Q: How can a nanobody grip a site where charged and greasy side chains lie side by side, each needing a different partner? The target is a signal transducing protein from Anaerotignum, or possibly one domain of it.

Target sequence: MVRMTKCITVSTAAEKERILNLLVENNIPYRVKMDNVNQSMTFSGFGGVNSVKISYTFYVKKDQVDEALFLIRGGTLS

Starting nanobody: QVQLQESGGGLVQAGGSLRLSCAASGSISYIGVMGWYRQAPGKEREFVATIFSNGRAYYADSVKGRFTISRDNAKNTVYLQMNSLKPEDTAVYYCAVEDRPSPYSPSYTYYWGQGTQVTVSS

Folding the sequences together gives this model.
């Protein structure tokens, strides 16, 4: 069983795709989990807006967290 | 805060070798990425090599096969072995390290050394 730990959570599909491509290009094994962060909200009374927000959480091996975060932050590799 | 002490620079003839060292000290939480960069007169600072805590390393194309980065995690020290040096390698070499509150933190502070001169004569 491969131990993986939370690396980063982003809230746009564009950022999810960017990170996914970076991890693939650099041969970093990953898992991504998609969550609906607003699915339990109930709007009753005044002022509520029902919006769905999706989060994407990337998991990588513990010994690659620093590498993954460096790449995600735009760290310079040749 | 984190202090970086570089050493090992100097004057060497083309084809020669040098070994750079950079030790991190002070208020260190978790050292993640360590690396070497260089800046020649009139040019922008450029990437040379980076090494991660698991030992994976990346190199600029111009130095592949000639330079080797390594680290000693117990000493918070990064090394750059430079072989087959060319006049084009002449530059001030800077070490840089990433200090993070924890191994998993997205927050970090990036520290730079003051640089060490490497001069390669033909």
């Amino acid at each position: 069983m491969v131990r993986m730990t939370k690396c980063i959570t982003v809230s746009t599909a564009a950022e999810k795709e960017r990170i996914l491509n970076l991890l693939v290009e650099n041969n970093i094994p990953y898992r991504v989990k998609m969550d609906n962060v607003n699915q339990s909200m109930t709007f009753s009374g005044f002022g509520g807006v029902n919006s769905v927000k999706i989060s994407y959480t990337f998991y990588v091996k513990k010994d690659q967290v620093d590498e993954a975060l460096f790449l995600i932050r735009g760290g310079t590799l040749s | 805060q984190v202090q970086l002490q570089e050493s090992g620079g100097g004057l060497v003839q083309a084809g020669g070798s040098l070994r750079l060292s950079c030790a991190a000290s002070g208020s260190i939480s978790y050292i993640g990425v360590m690396g070497w960069y260089r800046q020649a007169p009139g040019k922008e600072r450029e990437f040379v090599a980076t090494i991660f805590s698991n030992g994976r390393a990346y190199y600029a194309d111009s130095v592949k096969g000639r330079f080797t980065i390594s680290r000693d995690n117990a000493k918070n020290t990064v090394y750059l072995q430079m072989n087959s040096l060319k006049p084009e390698d002449t530059a001030v070499y800077y070490c840089a390290v990433e200090d993070r509150p924890s191994p998993y933190s997205p927050s970090y502070t990036y520290y730079w050394g003051q640089g060490t001169q490497v001069t390669v004569s033909s």

A: Burying a greasy group helps, but burying a charge without a partner is costly. All structures and binding effects here are computed, not measured. Numbering is sequential along each chain, and the starting nanobody has no reliably predicted binding position.

Q: What does S53→R/Y58→P, in the nanobody's CDR2, do?

A: The predicted effect is positive, and both substitutions stay. R53 only grazes the target's D66, and P58 makes no lasting contact, so direct contacts do little to explain the gain.

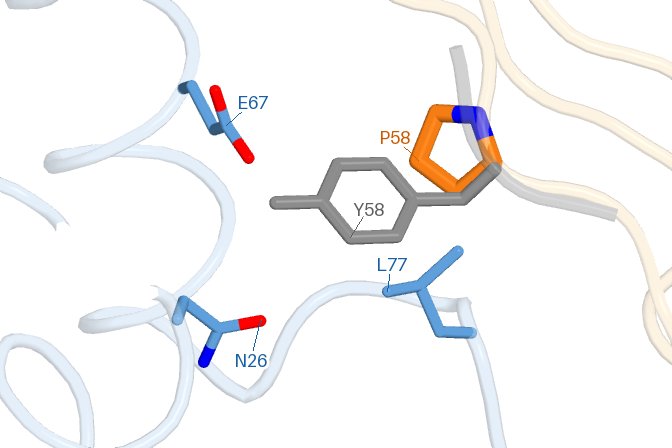
Y58→P with target N26, E67 and L77; close-ups show the old side chain gray, the new one orange and target residues blue. Throughout, dashed lines are the polar contacts of just the one model drawn; the text goes by what most predictions agree on, which may be fewer bonds.

Q: Building on the best design so far each time, what about G32→K/R100→H, in CDR1 and CDR3?

A: Predicted affinity decreases sharply, and both are dropped. G32 lay at the edge of target D66, while R100 formed a salt bridge with it and rested against L69. The variant has no dependable placement. Histidine, mostly neutral, may fail to replace that charge, but the lysine could also be responsible.

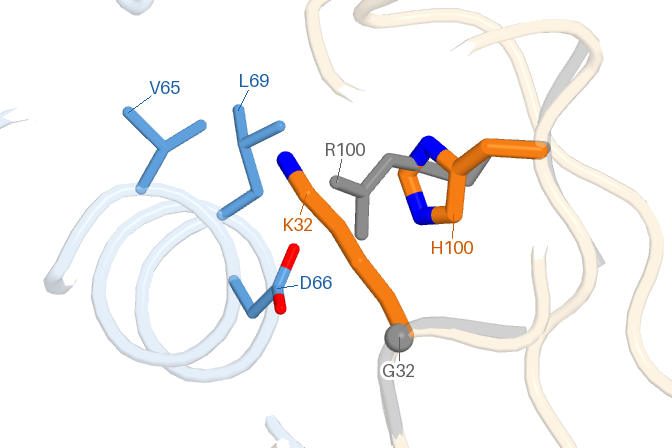
G32→K/R100→H, overlaid on the earlier pose, with target V65, D66 and L69.

Q: And V33→I/Y108→H, in the same loops?

A: The pair is predicted to weaken binding greatly and is discarded. V33 sat against target F70 and Y108 against R73; now the nanobody cannot be placed reliably. Either a bulkier isoleucine or a smaller ring could disturb the fit.

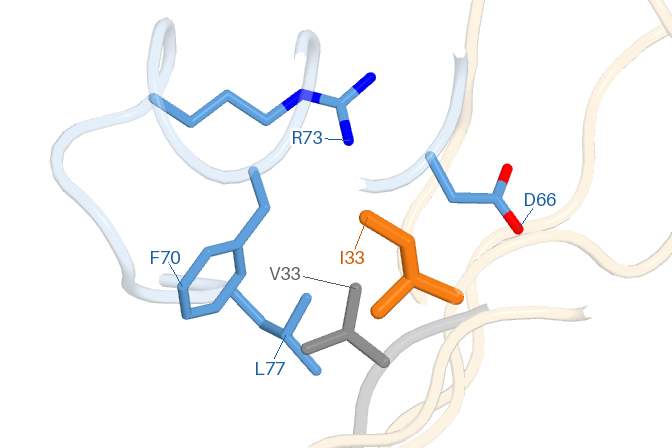
V33→I with target D66, F70, R73 and L77.

Q: What follows from Y104→T in CDR3?

A: Predicted affinity increases, so threonine is kept. The tyrosine touched target T5, K62 and V65, whereas threonine retains only T5. Meanwhile the nanobody's F52 reaches target L77, hinting that the benefit comes from a shift in seating.

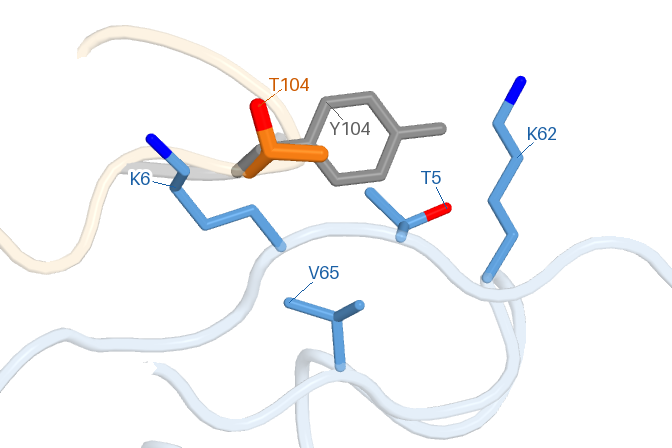
Y104→T with target T5, K6, K62 and V65.

Q: How about Y110→D, further along CDR3?

A: The predicted effect is strongly positive, and D110 is carried forward. Tyrosine merely leaned on target R73. Aspartate forms a salt bridge with it, touches L77 and hydrogen-bonds to the S78 backbone, plausibly anchoring the target's tail. That tail changes partners: it leaves the nanobody's F47 and T50, V33 meets L77, and framework Y37 hydrogen-bonds to T76 and the L77 backbone.

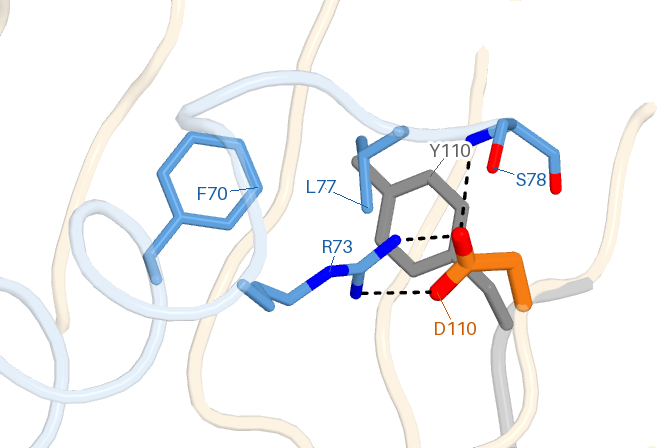
Y110→D with target F70, R73, L77 and S78.

Q: What happens with F52→Y/R100→Y, in CDR2 and CDR3?

A: Predicted affinity falls steeply, and neither stays. F52 lay across target D66, E67 and F70, and R100 paired with D66; the variant finds no convincing position. Losing R100's charge is again a suspect, though the added hydroxyl at 52 may matter too.

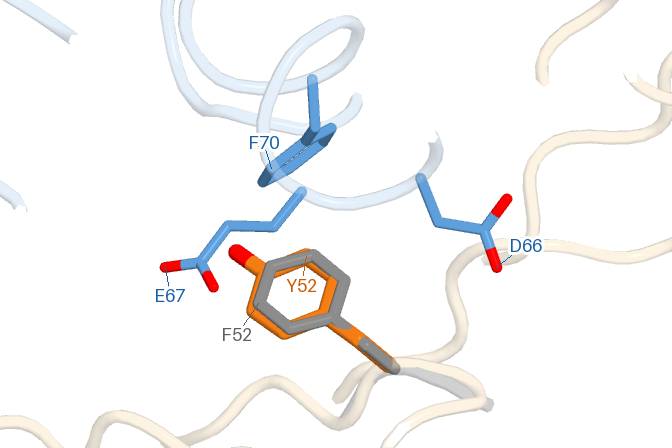
F52→Y, overlaid on the earlier pose, with target D66, E67 and F70.

Q: What does G35→Y in CDR1 bring?

A: A large negative predicted effect, so glycine remains. G35 just brushed target L77. Tyrosine reaches F70, but V33 loses L77, Y37 loses its hydrogen bonds, and the tail moves against F47. The ring probably takes space that L77 needs.

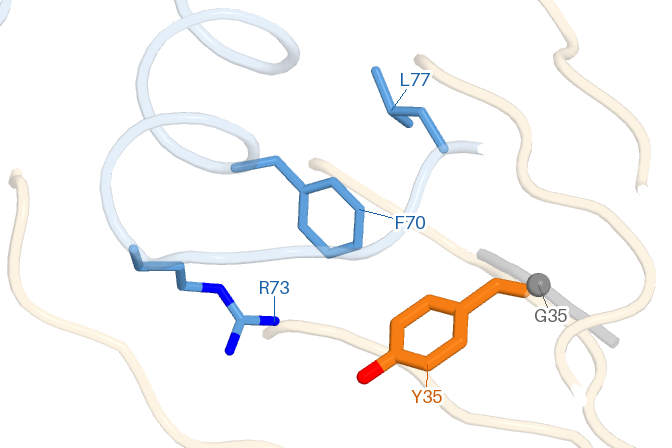
G35→Y with target F70, R73 and L77.

Q: And G35→L?

A: Leucine is also predicted to weaken binding, though less severely, and is rejected. It touches target F70 and costs the same V33 and Y37 contacts. Both results suggest that glycine serves by leaving room.

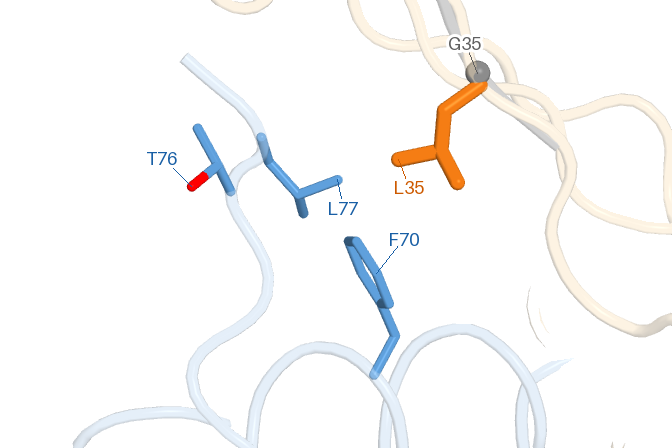
G35→L with target F70, T76 and L77.

Q: What about G32→K/P103→S, in CDR1 and CDR3?

A: Predicted affinity decreases greatly, and both are set aside. G32 skimmed target D66, P103 skimmed V65 and D66, and the variant has no trustworthy placement. Such faint contacts explain little, so loop shape may be involved. K32 is never tested alone.

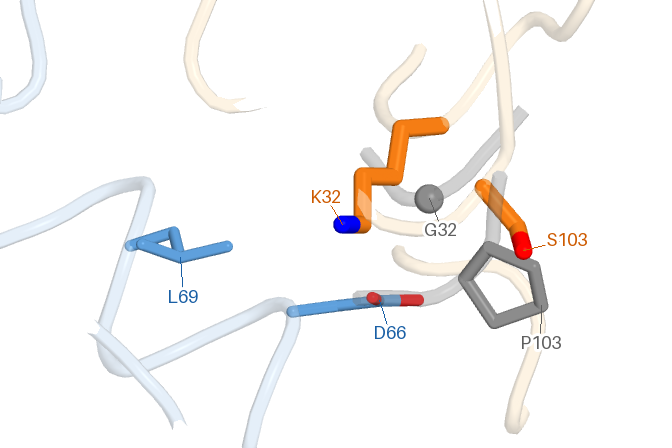
G32→K/P103→S with target D66 and L69.

Q: How does T104→R in CDR3 fare?

A: Predicted affinity is essentially unchanged, so T104 stays. Both side chains only graze target T5, K6, C7, V65 and L69, although V33 loses L77 with arginine. Since long arginine is tolerated, smallness alone seems not to explain threonine's advantage over tyrosine.

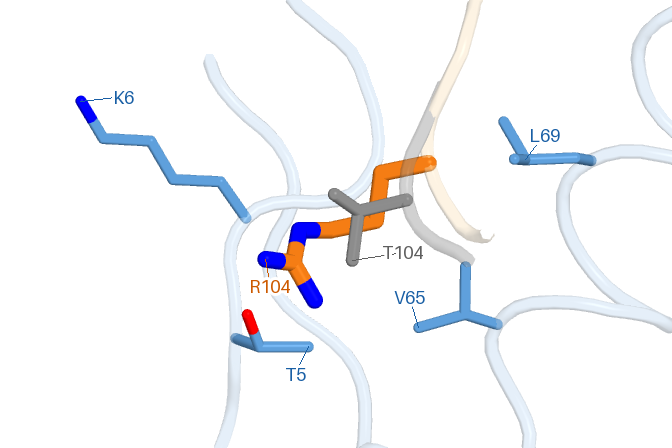
T104→R with target T5, K6, V65 and L69.

Q: What about D110→N in CDR3?

A: The predicted effect is negative, and aspartate is retained. Asparagine still touches target L77 but loses the R73 salt bridge and the S78 hydrogen bond. The nanobody's T50 gains F70, while its R100 comes close to the like-charged R73. With shape nearly preserved, this step points to the charge itself.

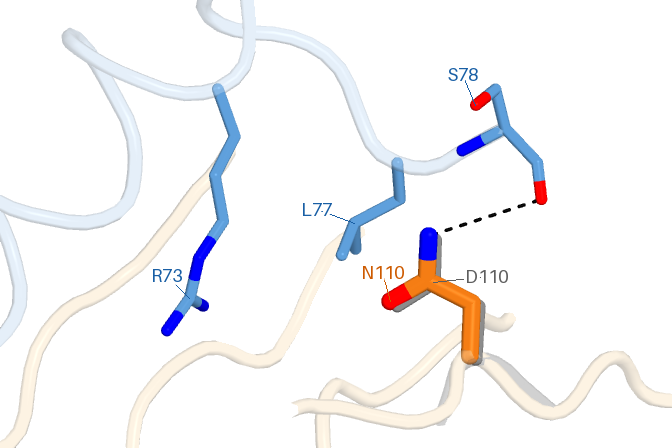
D110→N with target R73, L77 and S78.

Q: And R56→N/Y108→Q, in CDR2 and CDR3?

A: Together they are predicted to weaken binding, so neither is adopted. At 56, a salt bridge with target E67 becomes a hydrogen bond, while Q108 rests against R73 as tyrosine did. New contacts from T50 to target F70 and E98 to R73 do not compensate. The lost charge or the lost ring could be the cause.

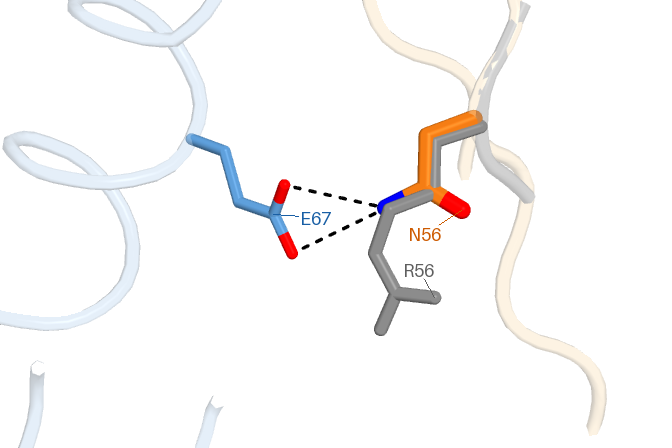
R56→N with target E67.

Q: What comes of T50→Y/E98→L, again in CDR2 and CDR3?

A: Predicted affinity drops substantially, and the pair is discarded. Y50 presses on target F70, which threonine hardly reached. L98 contacts F70, R73 and L77 but gives up glutamate's salt bridge with R73. Y37 also loses its T76 hydrogen bond, and D110 its L77 contact. Added greasy surface apparently cannot repay these losses.

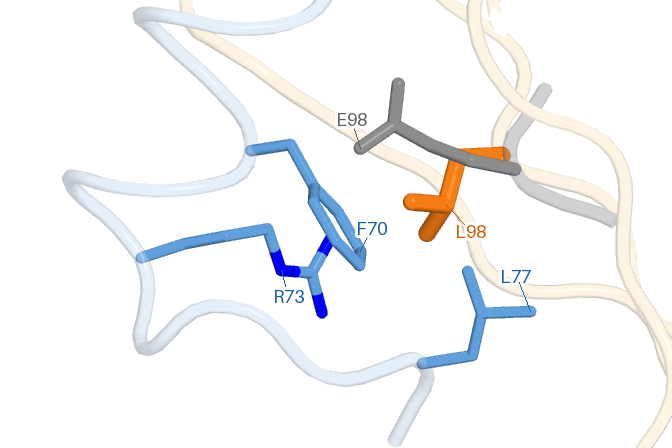
E98→L with target F70, R73 and L77.

Q: What if CDR2 gets its original serine back, with R53→S?

A: Predicted affinity decreases, so R53 stays. Serine hydrogen-bonds to target D66, which arginine only grazed, but the nanobody's R100 loses its salt bridge there. Arginine may therefore help indirectly, by leaving D66 available to R100.

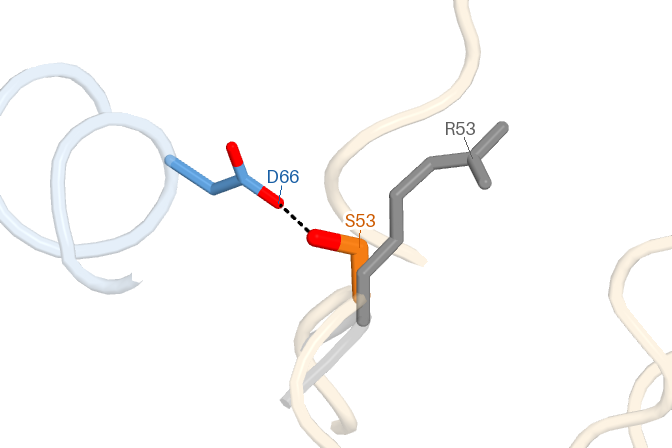
R53→S with target D66.

Q: How about A96→F, at the base of CDR3?

A: The predicted effect is negative, and alanine is kept. A96 touched target L77, whereas phenylalanine touches F70. L77 leaves the nanobody's V33 and Y37 for F47, and Y37 gains contacts with T76. As at 35, bulk seems to displace the tail.

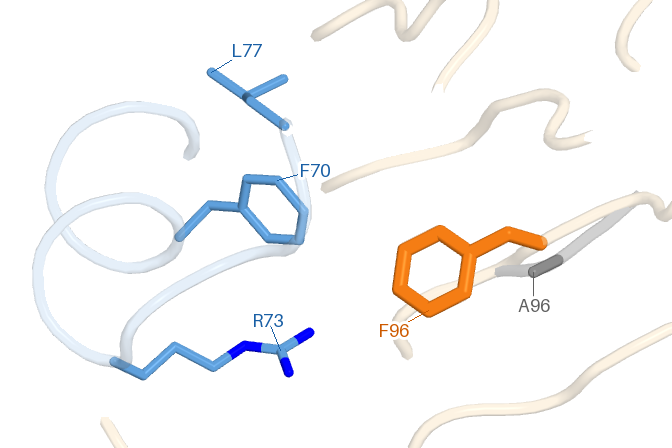
A96→F with target F70, R73 and L77.

Q: What does E98→D/D110→R in CDR3 do?

A: It is predicted to weaken binding considerably and is not kept. D98 still pairs with target R73, but R110 puts a positive charge beside R73 in place of a salt bridge. It hydrogen-bonds to the L77 backbone, while V33's L77 contact and Y37's hydrogen bonds vanish. Repulsion is the likelier cause, consistent with D110→N, though D98 is not tested separately.

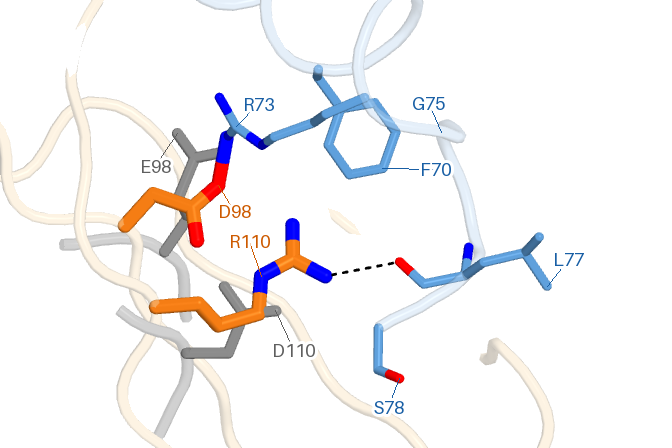
E98→D/D110→R with target F70, R73, G75, L77 and S78.

Q: And A96→Y/P103→H, also in CDR3?

A: The predicted effect is strongly negative, so both are dropped. Y96 trades target L77 for F70 and a hydrogen bond to R73. H103 lies against K62 and V65 and hydrogen-bonds to the K62 backbone, where proline made only glancing contacts nearby. Yet L77 again leaves V33 and Y37 for F47. This resembles A96→F, though histidine may add to the loss.

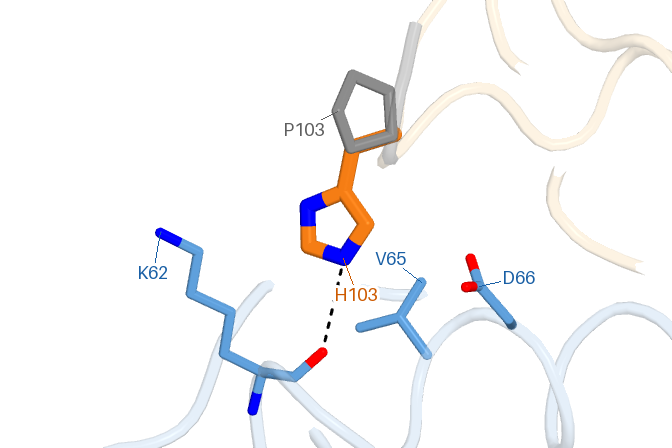
P103→H with target K62, V65 and D66.

Q: Which design is best overall?

A: The one carrying S53→R/Y58→P/Y104→T/Y110→D. Its predicted binding is far stronger than the start's, and its interface is modelled with confidence.

Final nanobody: QVQLQESGGGLVQAGGSLRLSCAASGSISYIGVMGWYRQAPGKEREFVATIFRNGRAPYADSVKGRFTISRDNAKNTVYLQMNSLKPEDTAVYYCAVEDRPSPTSPSYTDYWGQGTQVTVSS

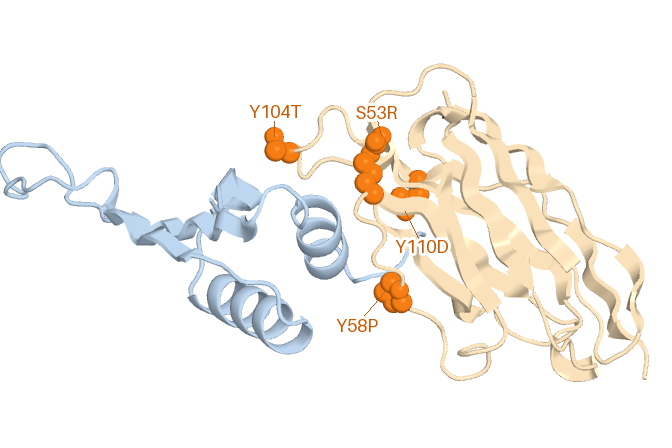
The final complex, with the target pale blue, the nanobody pale orange and side chains that differ from the start as orange spheres.

Q: What does this target want from a binder?

A: The predictions favor matched charges along the target's helix. Its R73 takes acidic partners at nanobody positions 110 and 98, with the clearest evidence for D110, and Y108 alongside. Target D66 pairs with R100 and hydrogen-bonds to Y30, while E67 pairs with R56; these two arginines are only tested in double substitutions. Arginine is also preferred over serine at 53.

Target F70 is covered by hydrophobic V33 and F52. The tail, T76 to S78, is held by hydrogen bonds from Y37, D110 and framework W112, with small G35 and A96 apparently leaving room for L77. Position 104 accepts threonine or arginine.

The predictions disfavor bulk at 35 or 96, a neutral or positive residue at 110, and extra contact with F70 gained at the cost of a salt bridge or the tail's fit.